# Design review: a nanobody against ribosomal protein uS17

The starting design was a 122-residue nanobody set against the β-strands of small ribosomal subunit protein uS17 from the PVC group.

Target sequence: MSEKPRKPLTKYRGVVSRESGDQTIRVVLDYLTRHPKYGKILKRSTVAHVHDADKQAKVGDVVEICKCRPLSKTKNWRLIRVIESK

Starting nanobody, numbered sequentially rather than by an antibody scheme: QVQLQESGGGLVQAGGSLRLSCAASGTSLLIFDMGWYRQAPGKEREFVATITILGRTKYADSVKGRFTISRDNAKNTVYLQMNSLKPEDTAVYYCAVIQLPGYYGSEEPLYWGQGTQVTVSS

All structures and binding effects were computed, not measured.

Binder T27, F32, V97, Q99 and Y111 surrounded target L32, the last two hydrogen-bonding to its backbone. Binder D33 and E108 formed salt bridges with target R13 and R34, respectively, while framework V2 paired backbones with target I41.

Each variant was made from the baseline, the best design so far, and its mutations were carried forward only where stated.

## 1. I31L/E108R

In CDR1, I31 touched target R13, G14 and D30; in CDR3, E108 paired with target R34. I31L/E108R was a large predicted loss for binding. L31 traded target R13 for V15 and V62, and R108 found no steady partner. The broken salt bridge was a plausible cause, though not isolated.

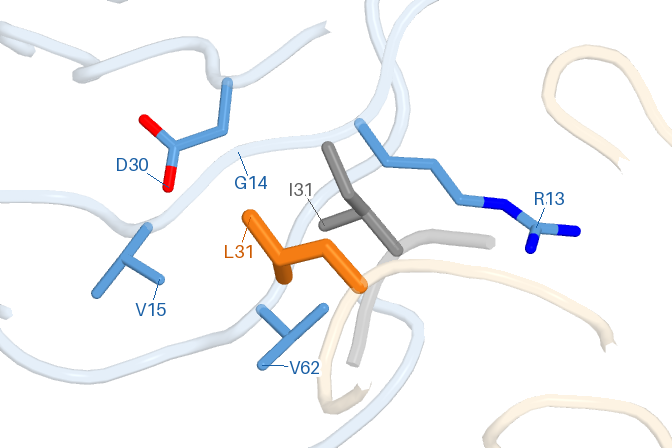
I31L near target R13, V15, D30 and V62, with the old side chain gray, the new one orange and target residues blue. The close-ups each come from a single predicted structure, whose polar contacts are dashed; some don't hold up in repeat predictions, and the text doesn't count them.

## 2. T27F/Y103D

CDR1's T27 lay against target L32 and K43, and CDR3's Y103 against target Y12, L29 and T46. The prediction for T27F/Y103D: a worse binder. F27 kept only target L32, D103 disengaged, and binder V2 and E108 lost their hydrogen bond and salt bridge. Removing aromatic packing may have loosened the wider interface.

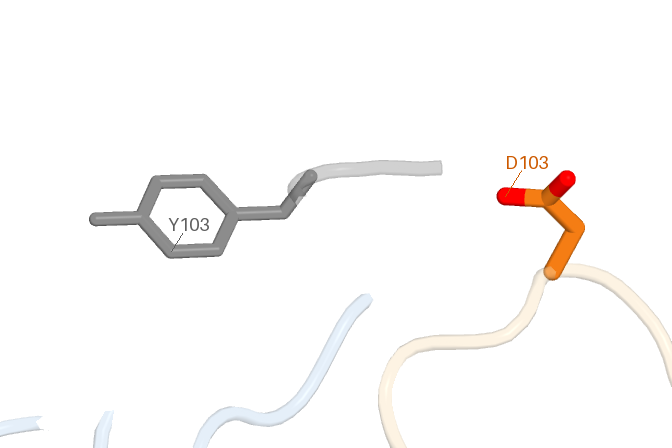
Y103D, with the old binder laid onto the new pose and no target residue near enough to draw.

## 3. T27E/I31H/Y104R

Binder T27 touched target L32 and K43, I31 touched target R13, G14 and D30, and CDR3's Y104 rested on target Y31. This variant looked like a better binder in the model and became the baseline.

The pose shifted. H31 packed against target V15 and V28 and hydrogen-bonded to D30, while E27 lay against target K43. Binder S28 and T52 gained hydrogen bonds to target K43 and E84. Histidine, a ring that can also donate a hydrogen bond, plausibly suited this mixed nonpolar and acidic patch. R104 sat near the like-charged target R44, so not every mutation necessarily helped.

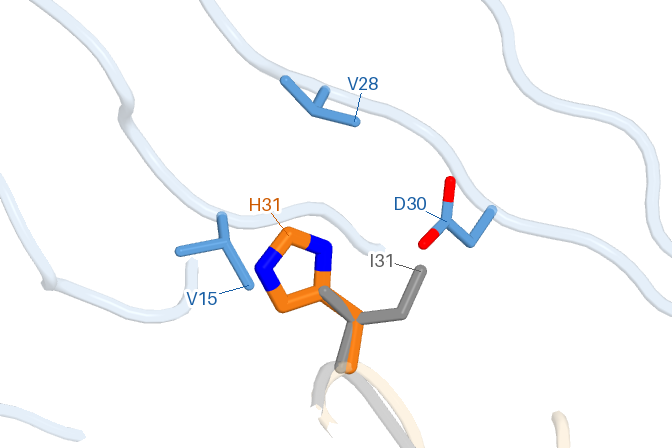
I31H with target V15, V28 and D30, the old binder laid onto the new pose.

## 4. L29Q/L54K/Y111R

Binder L29 grazed target L32, CDR2's L54 lay against target V62 and E84 through K86, and Y111 covered target L32, T33 and I41. The mutations appeared to impair predicted binding severely. The model could not place the variant reliably, perhaps because two packing residues had become positive charges facing a basic target.

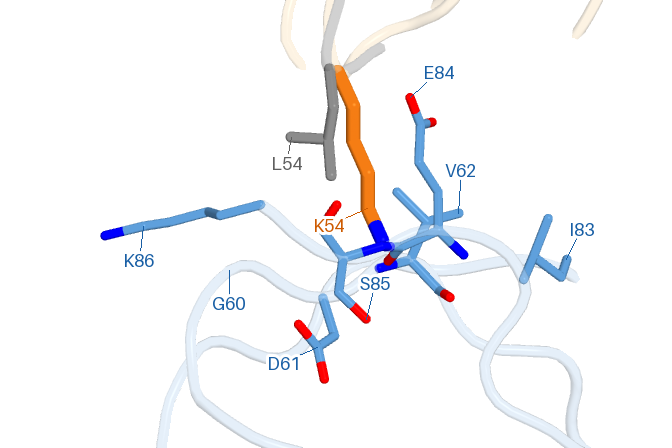
L54K overlaid on the earlier pose, near target V62, E84 and K86.

## 5. F32Y/I53D/Y111E

Binder F32 contacted target D30, Y31 and L32, I53 met target V62, and Y111 bonded to target L32's backbone. The combination was a large loss for computed binding. No dependable pose emerged; carboxylates may have been costly at formerly nonpolar contacts.

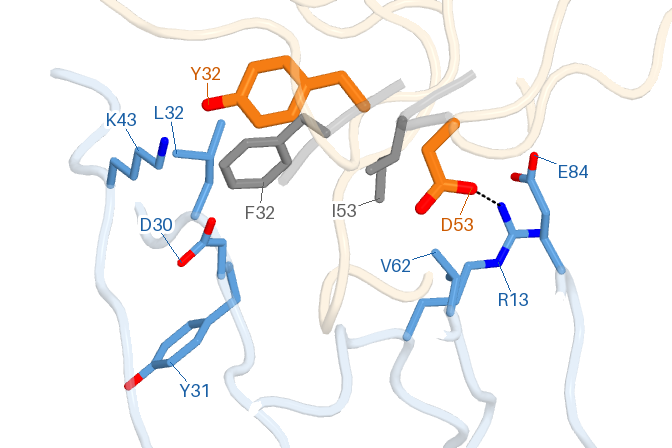
F32Y and I53D with target D30, Y31, L32 and V62.

## 6. H31K/Q99V

Binder H31 hydrogen-bonded to target D30, and Q99 to the backbone of target L32. H31K/Q99V, as modelled: a far worse binder. Its placement was uncertain. Valine's side chain cannot hydrogen-bond and lysine lacks histidine's flat ring, so either could have been responsible.

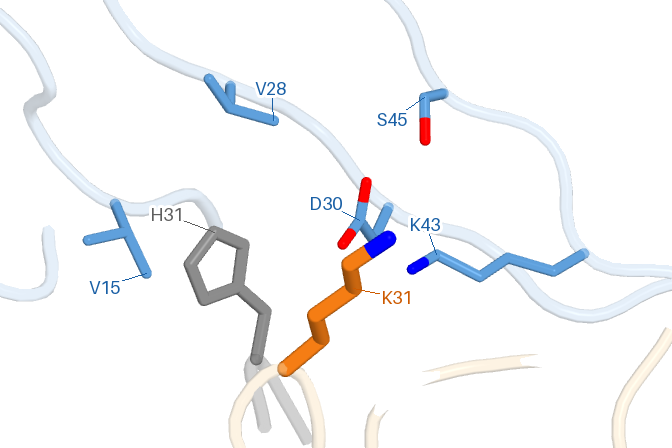
H31K overlaid on the earlier pose, near target V15, V28 and D30.

## 7. D33N/R56G/Y111I

Binder D33 and R56 formed salt bridges with target R13 and E84, and Y111 bonded to target L32. The variant looked like a far worse binder than the baseline in the prediction. It had no convincing pose, possibly because two charge pairs and the tyrosine hydroxyl went at once.

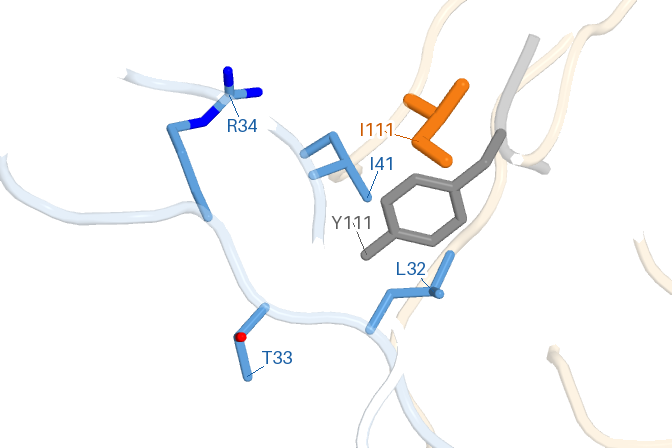
Y111I with target L32, T33, R34 and I41.

## 8. H31I/D33S/Q99D

Binder H31, D33 and Q99 made polar contacts with target D30, R13 and L32, respectively. Replacing them appeared to impair modelled binding greatly. The pose was unresolved. The starting design had accommodated I31, which cast some suspicion on the other two mutations.

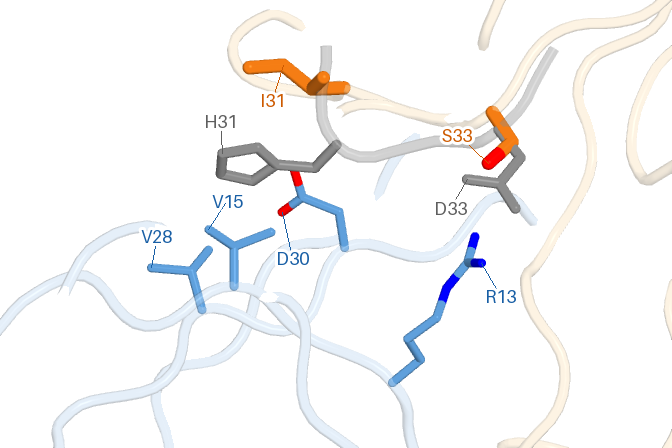
H31I and D33S overlaid on the earlier pose, near target R13, V15, V28 and D30.

## 9. F32Y/R104Y

Binder F32 lay along target D30 to L32, and R104 near target R44. F32Y/R104Y was a large predicted loss for binding. No trustworthy pose remained. Since Y104 restored a starting residue and removed a like-charge pairing, the added hydroxyl at position 32 seemed the likelier problem.

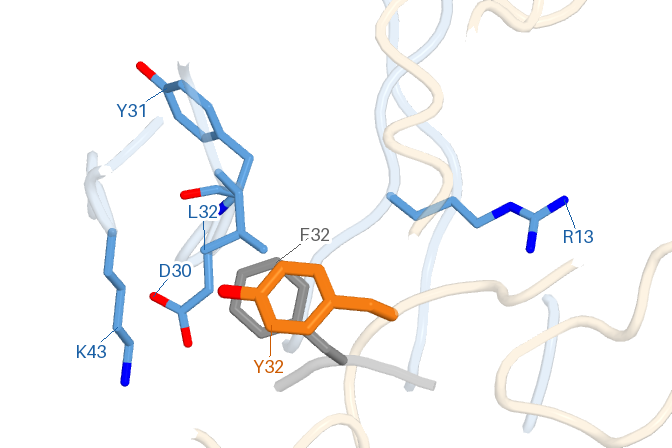
F32Y with target D30, Y31 and L32.

## 10. D33R/G102P/Y111G

Binder D33 paired with target R13, G102 brushed target Y12, and Y111 covered target L32, T33 and I41. The computed result: a far worse binder. The model settled on no clear arrangement. Repulsion from target R13, a stiffened CDR3 and the missing ring were all candidate causes.

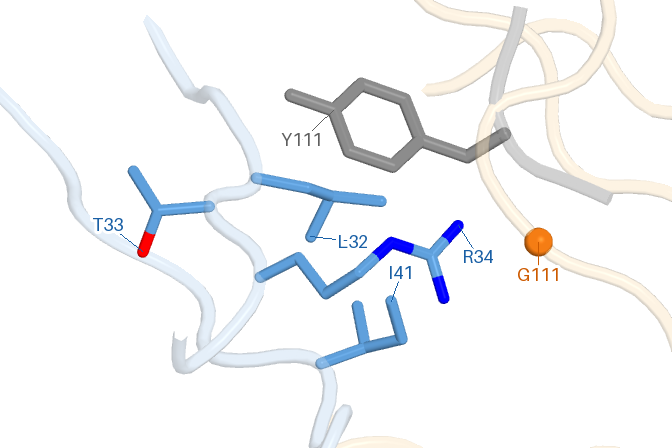
Y111G with target L32, T33, R34 and I41.

## 11. L54F/G55A

In CDR2, L54 nestled against target V62 and the C-terminal residues, while G55 scarcely reached target E84. This variant looked like a far worse binder than the baseline in silico. It could not be positioned with confidence; extra bulk may have crowded the turn, or the turn may have needed glycine's flexibility.

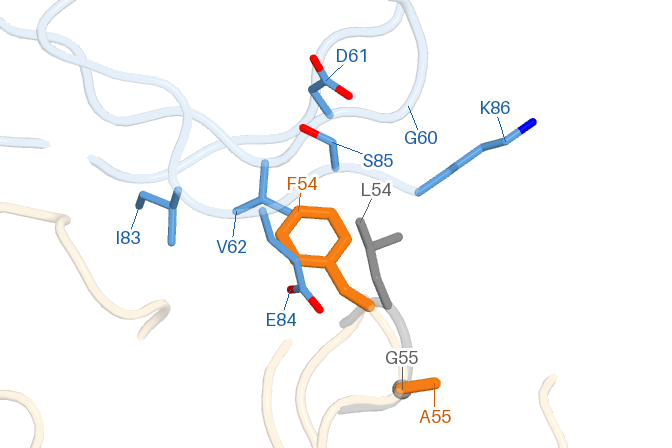
L54F and G55A overlaid on the earlier pose, near target V62 and E84 through K86.

## 12. S28W/R56H/P101W

Binder S28's backbone bonded to target K43, R56 paired with target E84, and P101 skimmed target K11. The mutations appeared to impair predicted binding sharply. With no reliable structure, crowding by the tryptophans and loss of the salt bridge remained conjectures.

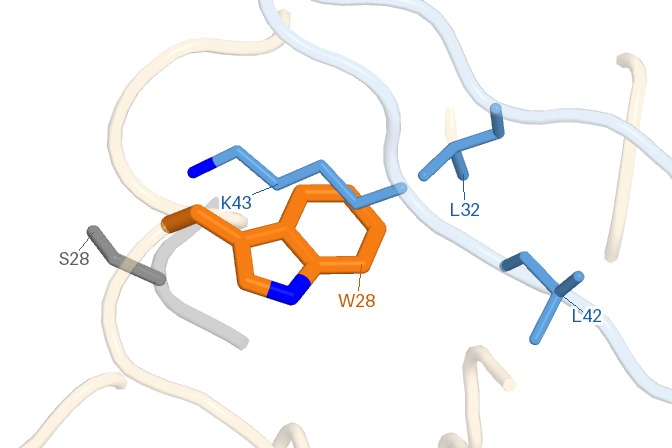
S28W overlaid on the earlier pose, near target L32, L42 and K43.

## 13. E27T/Q99N

Binder E27 touched target K43, and Q99 bonded to target L32's backbone. E27T/Q99N was a loss for modelled binding. Both replacements kept those contacts, but binder S28 lost its hydrogen bond to target K43. Glutamate's charge may have helped hold that lysine, although shortening residue 99 could also have mattered.

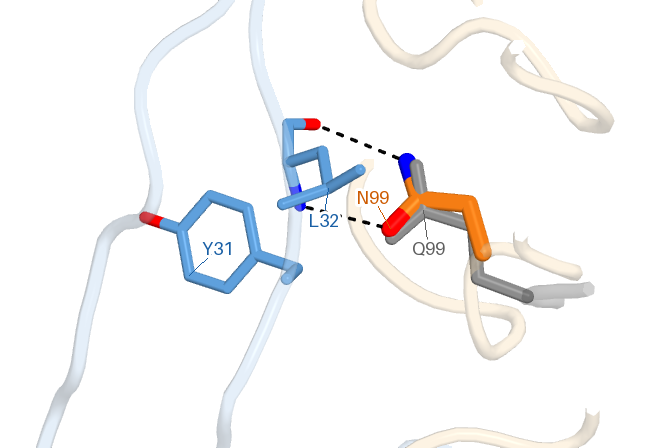
Q99N with target Y31 and L32.

## 14. L54Y/R56M

Binder L54 rested on target V62 and the C-terminus, where R56 engaged target E84 and the S85 backbone. The prediction for L54Y/R56M: a far worse binder. Its pose was indeterminate. Both a ring at 54 and removal of R56 had accompanied earlier losses, so either could have contributed.

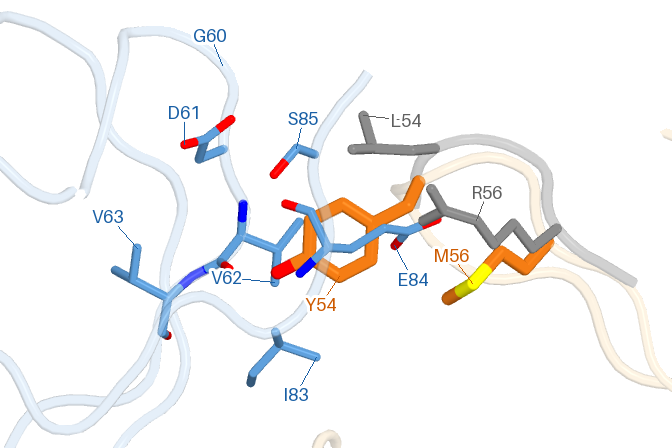
L54Y and R56M overlaid on the earlier pose, near target V62, E84 and S85.

## 15. S28G/L100N

Binder S28 bonded through its backbone to target K43, while CDR3's L100 hardly reached target R13. S28G/L100N looked like a better binder in the model and became the baseline.

G28 kept the backbone bond. N100 hydrogen-bonded to target R13 and the D30 backbone, and binder P101 and E108 gained packing against target R13 and R34. An amide satisfying polar groups that leucine could not was the likelier explanation, though neither mutation was tested alone.

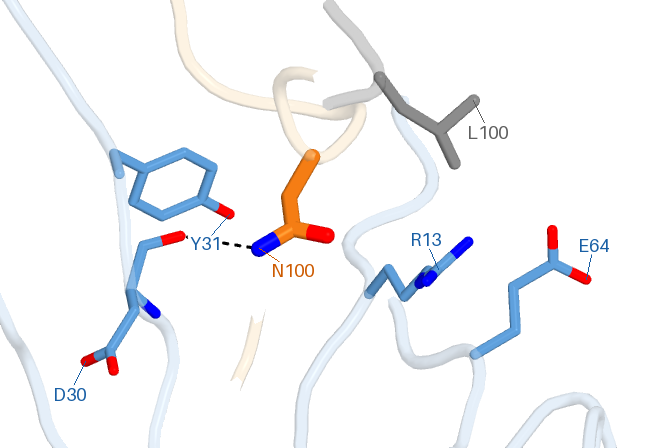
L100N with target R13, D30, Y31 and E64.

## 16. G102Q/Y111H

Binder G102 paired backbones with target K11, and Y111 bonded to target L32's backbone. G102Q/Y111H appeared to impair computed binding heavily. Both bonds disappeared, as did binder N100's bond to target D30, though H111 still touched target L32 and I41. Histidine may have been too short to bond, and glutamine may have reshaped the loop.

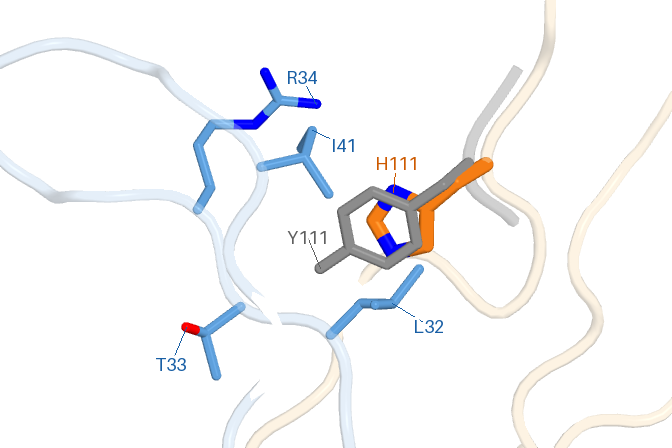
Y111H with target L32, T33, R34 and I41.

## 17. G28S/H31Y/G55M

Binder G28 and H31 hydrogen-bonded to target K43 and D30, and G55 lay at the edge of target E84. The trio was a large predicted loss for binding. S28 kept its bond, and Y31 kept the packing without the hydrogen bond. M55 found no stable contact, and binder L54 left target K86. The missing bond to target D30 or a disturbed CDR2 turn could have explained the loss.

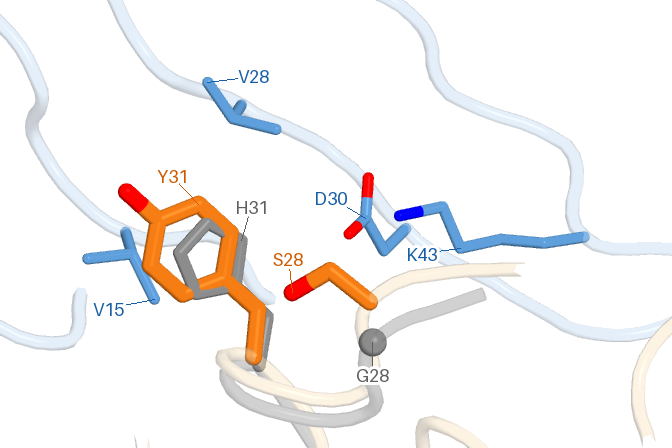
H31Y and G28S with target V15, V28, D30 and K43.

## 18. D33Q/S106W

Binder D33 paired with target R13, and CDR3's S106 only grazed target L32. D33Q/S106W, as computed: a far worse binder. Q33 made no lasting contact, W106 lay against target T33 and R34, and binder Y111 lost its hydrogen bond. The added packing apparently could not repay the lost polar contacts.

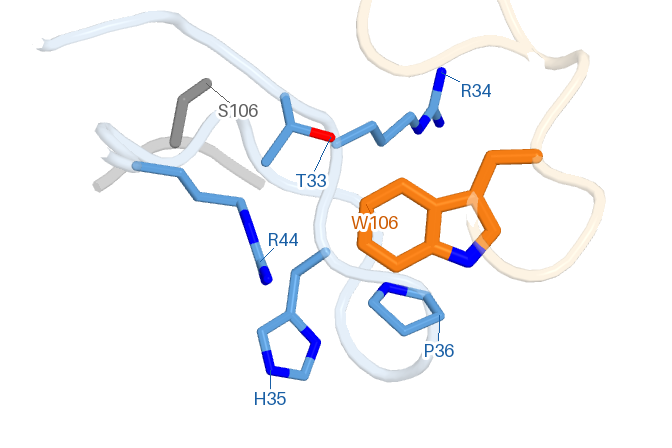
S106W near target T33 and R34, the old binder laid onto the new pose.

## 19. Q99N/N100F/G102L

Binder Q99 hydrogen-bonded to target L32, N100 to target R13 and D30, and G102 to target K11. The variant looked like a worse binder than the baseline in the prediction. N99 kept its bond, but F100 merely packed against target Y12 and R13, and L102 against target K11. Nonpolar contact seemed a poor substitute for these hydrogen bonds.

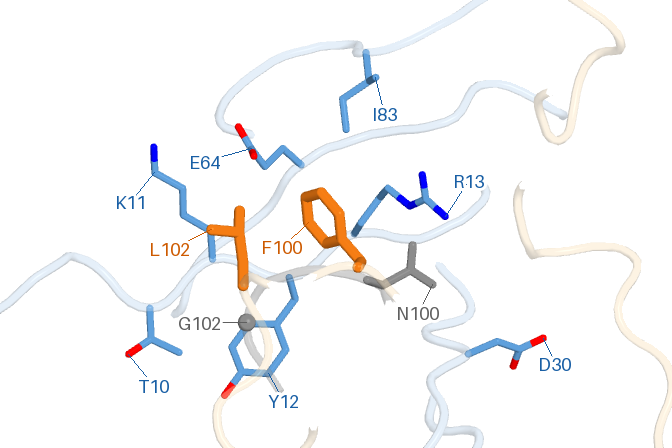
N100F and G102L with target K11, Y12, R13 and D30.

## The resulting design and what the target favored

Variant 15 was the best overall, carrying T27E/S28G/I31H/L100N/Y104R. Its interface was modelled with confidence, and it was predicted to bind far better than the start.

Final sequence: QVQLQESGGGLVQAGGSLRLSCAASGEGLLHFDMGWYRQAPGKEREFVATITILGRTKYADSVKGRFTISRDNAKNTVYLQMNSLKPEDTAVYYCAVIQNPGYRGSEEPLYWGQGTQVTVSS

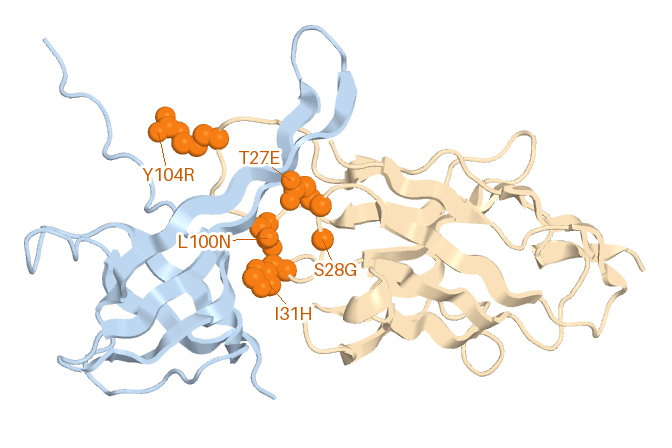
The final complex, target pale blue and binder pale orange, with side chains that differ from the start as orange spheres.

The predictions favored a core of binder F32, V97 and Y111 around target L32, with Q99 and Y111 hydrogen-bonding to its backbone. Beside it they favored compact hydrogen-bonding residues, H31 for target D30 and N100 for target R13 and D30, plus glycine at 102 against the target K11 backbone. Charges were complementary: binder E27, D33 and E108 faced target K43, R13 and R34, and binder R56 faced target E84. Aliphatic I53 and L54 covered target V62.

Because mutations always came in groups, these preferences remained inferences. On that footing, the predictions argued against replacing binder Y111, D33 or R56, adding a hydroxyl at 32, putting bulk or charge at 53 to 55, and trading CDR3 hydrogen bonds for larger hydrophobic side chains.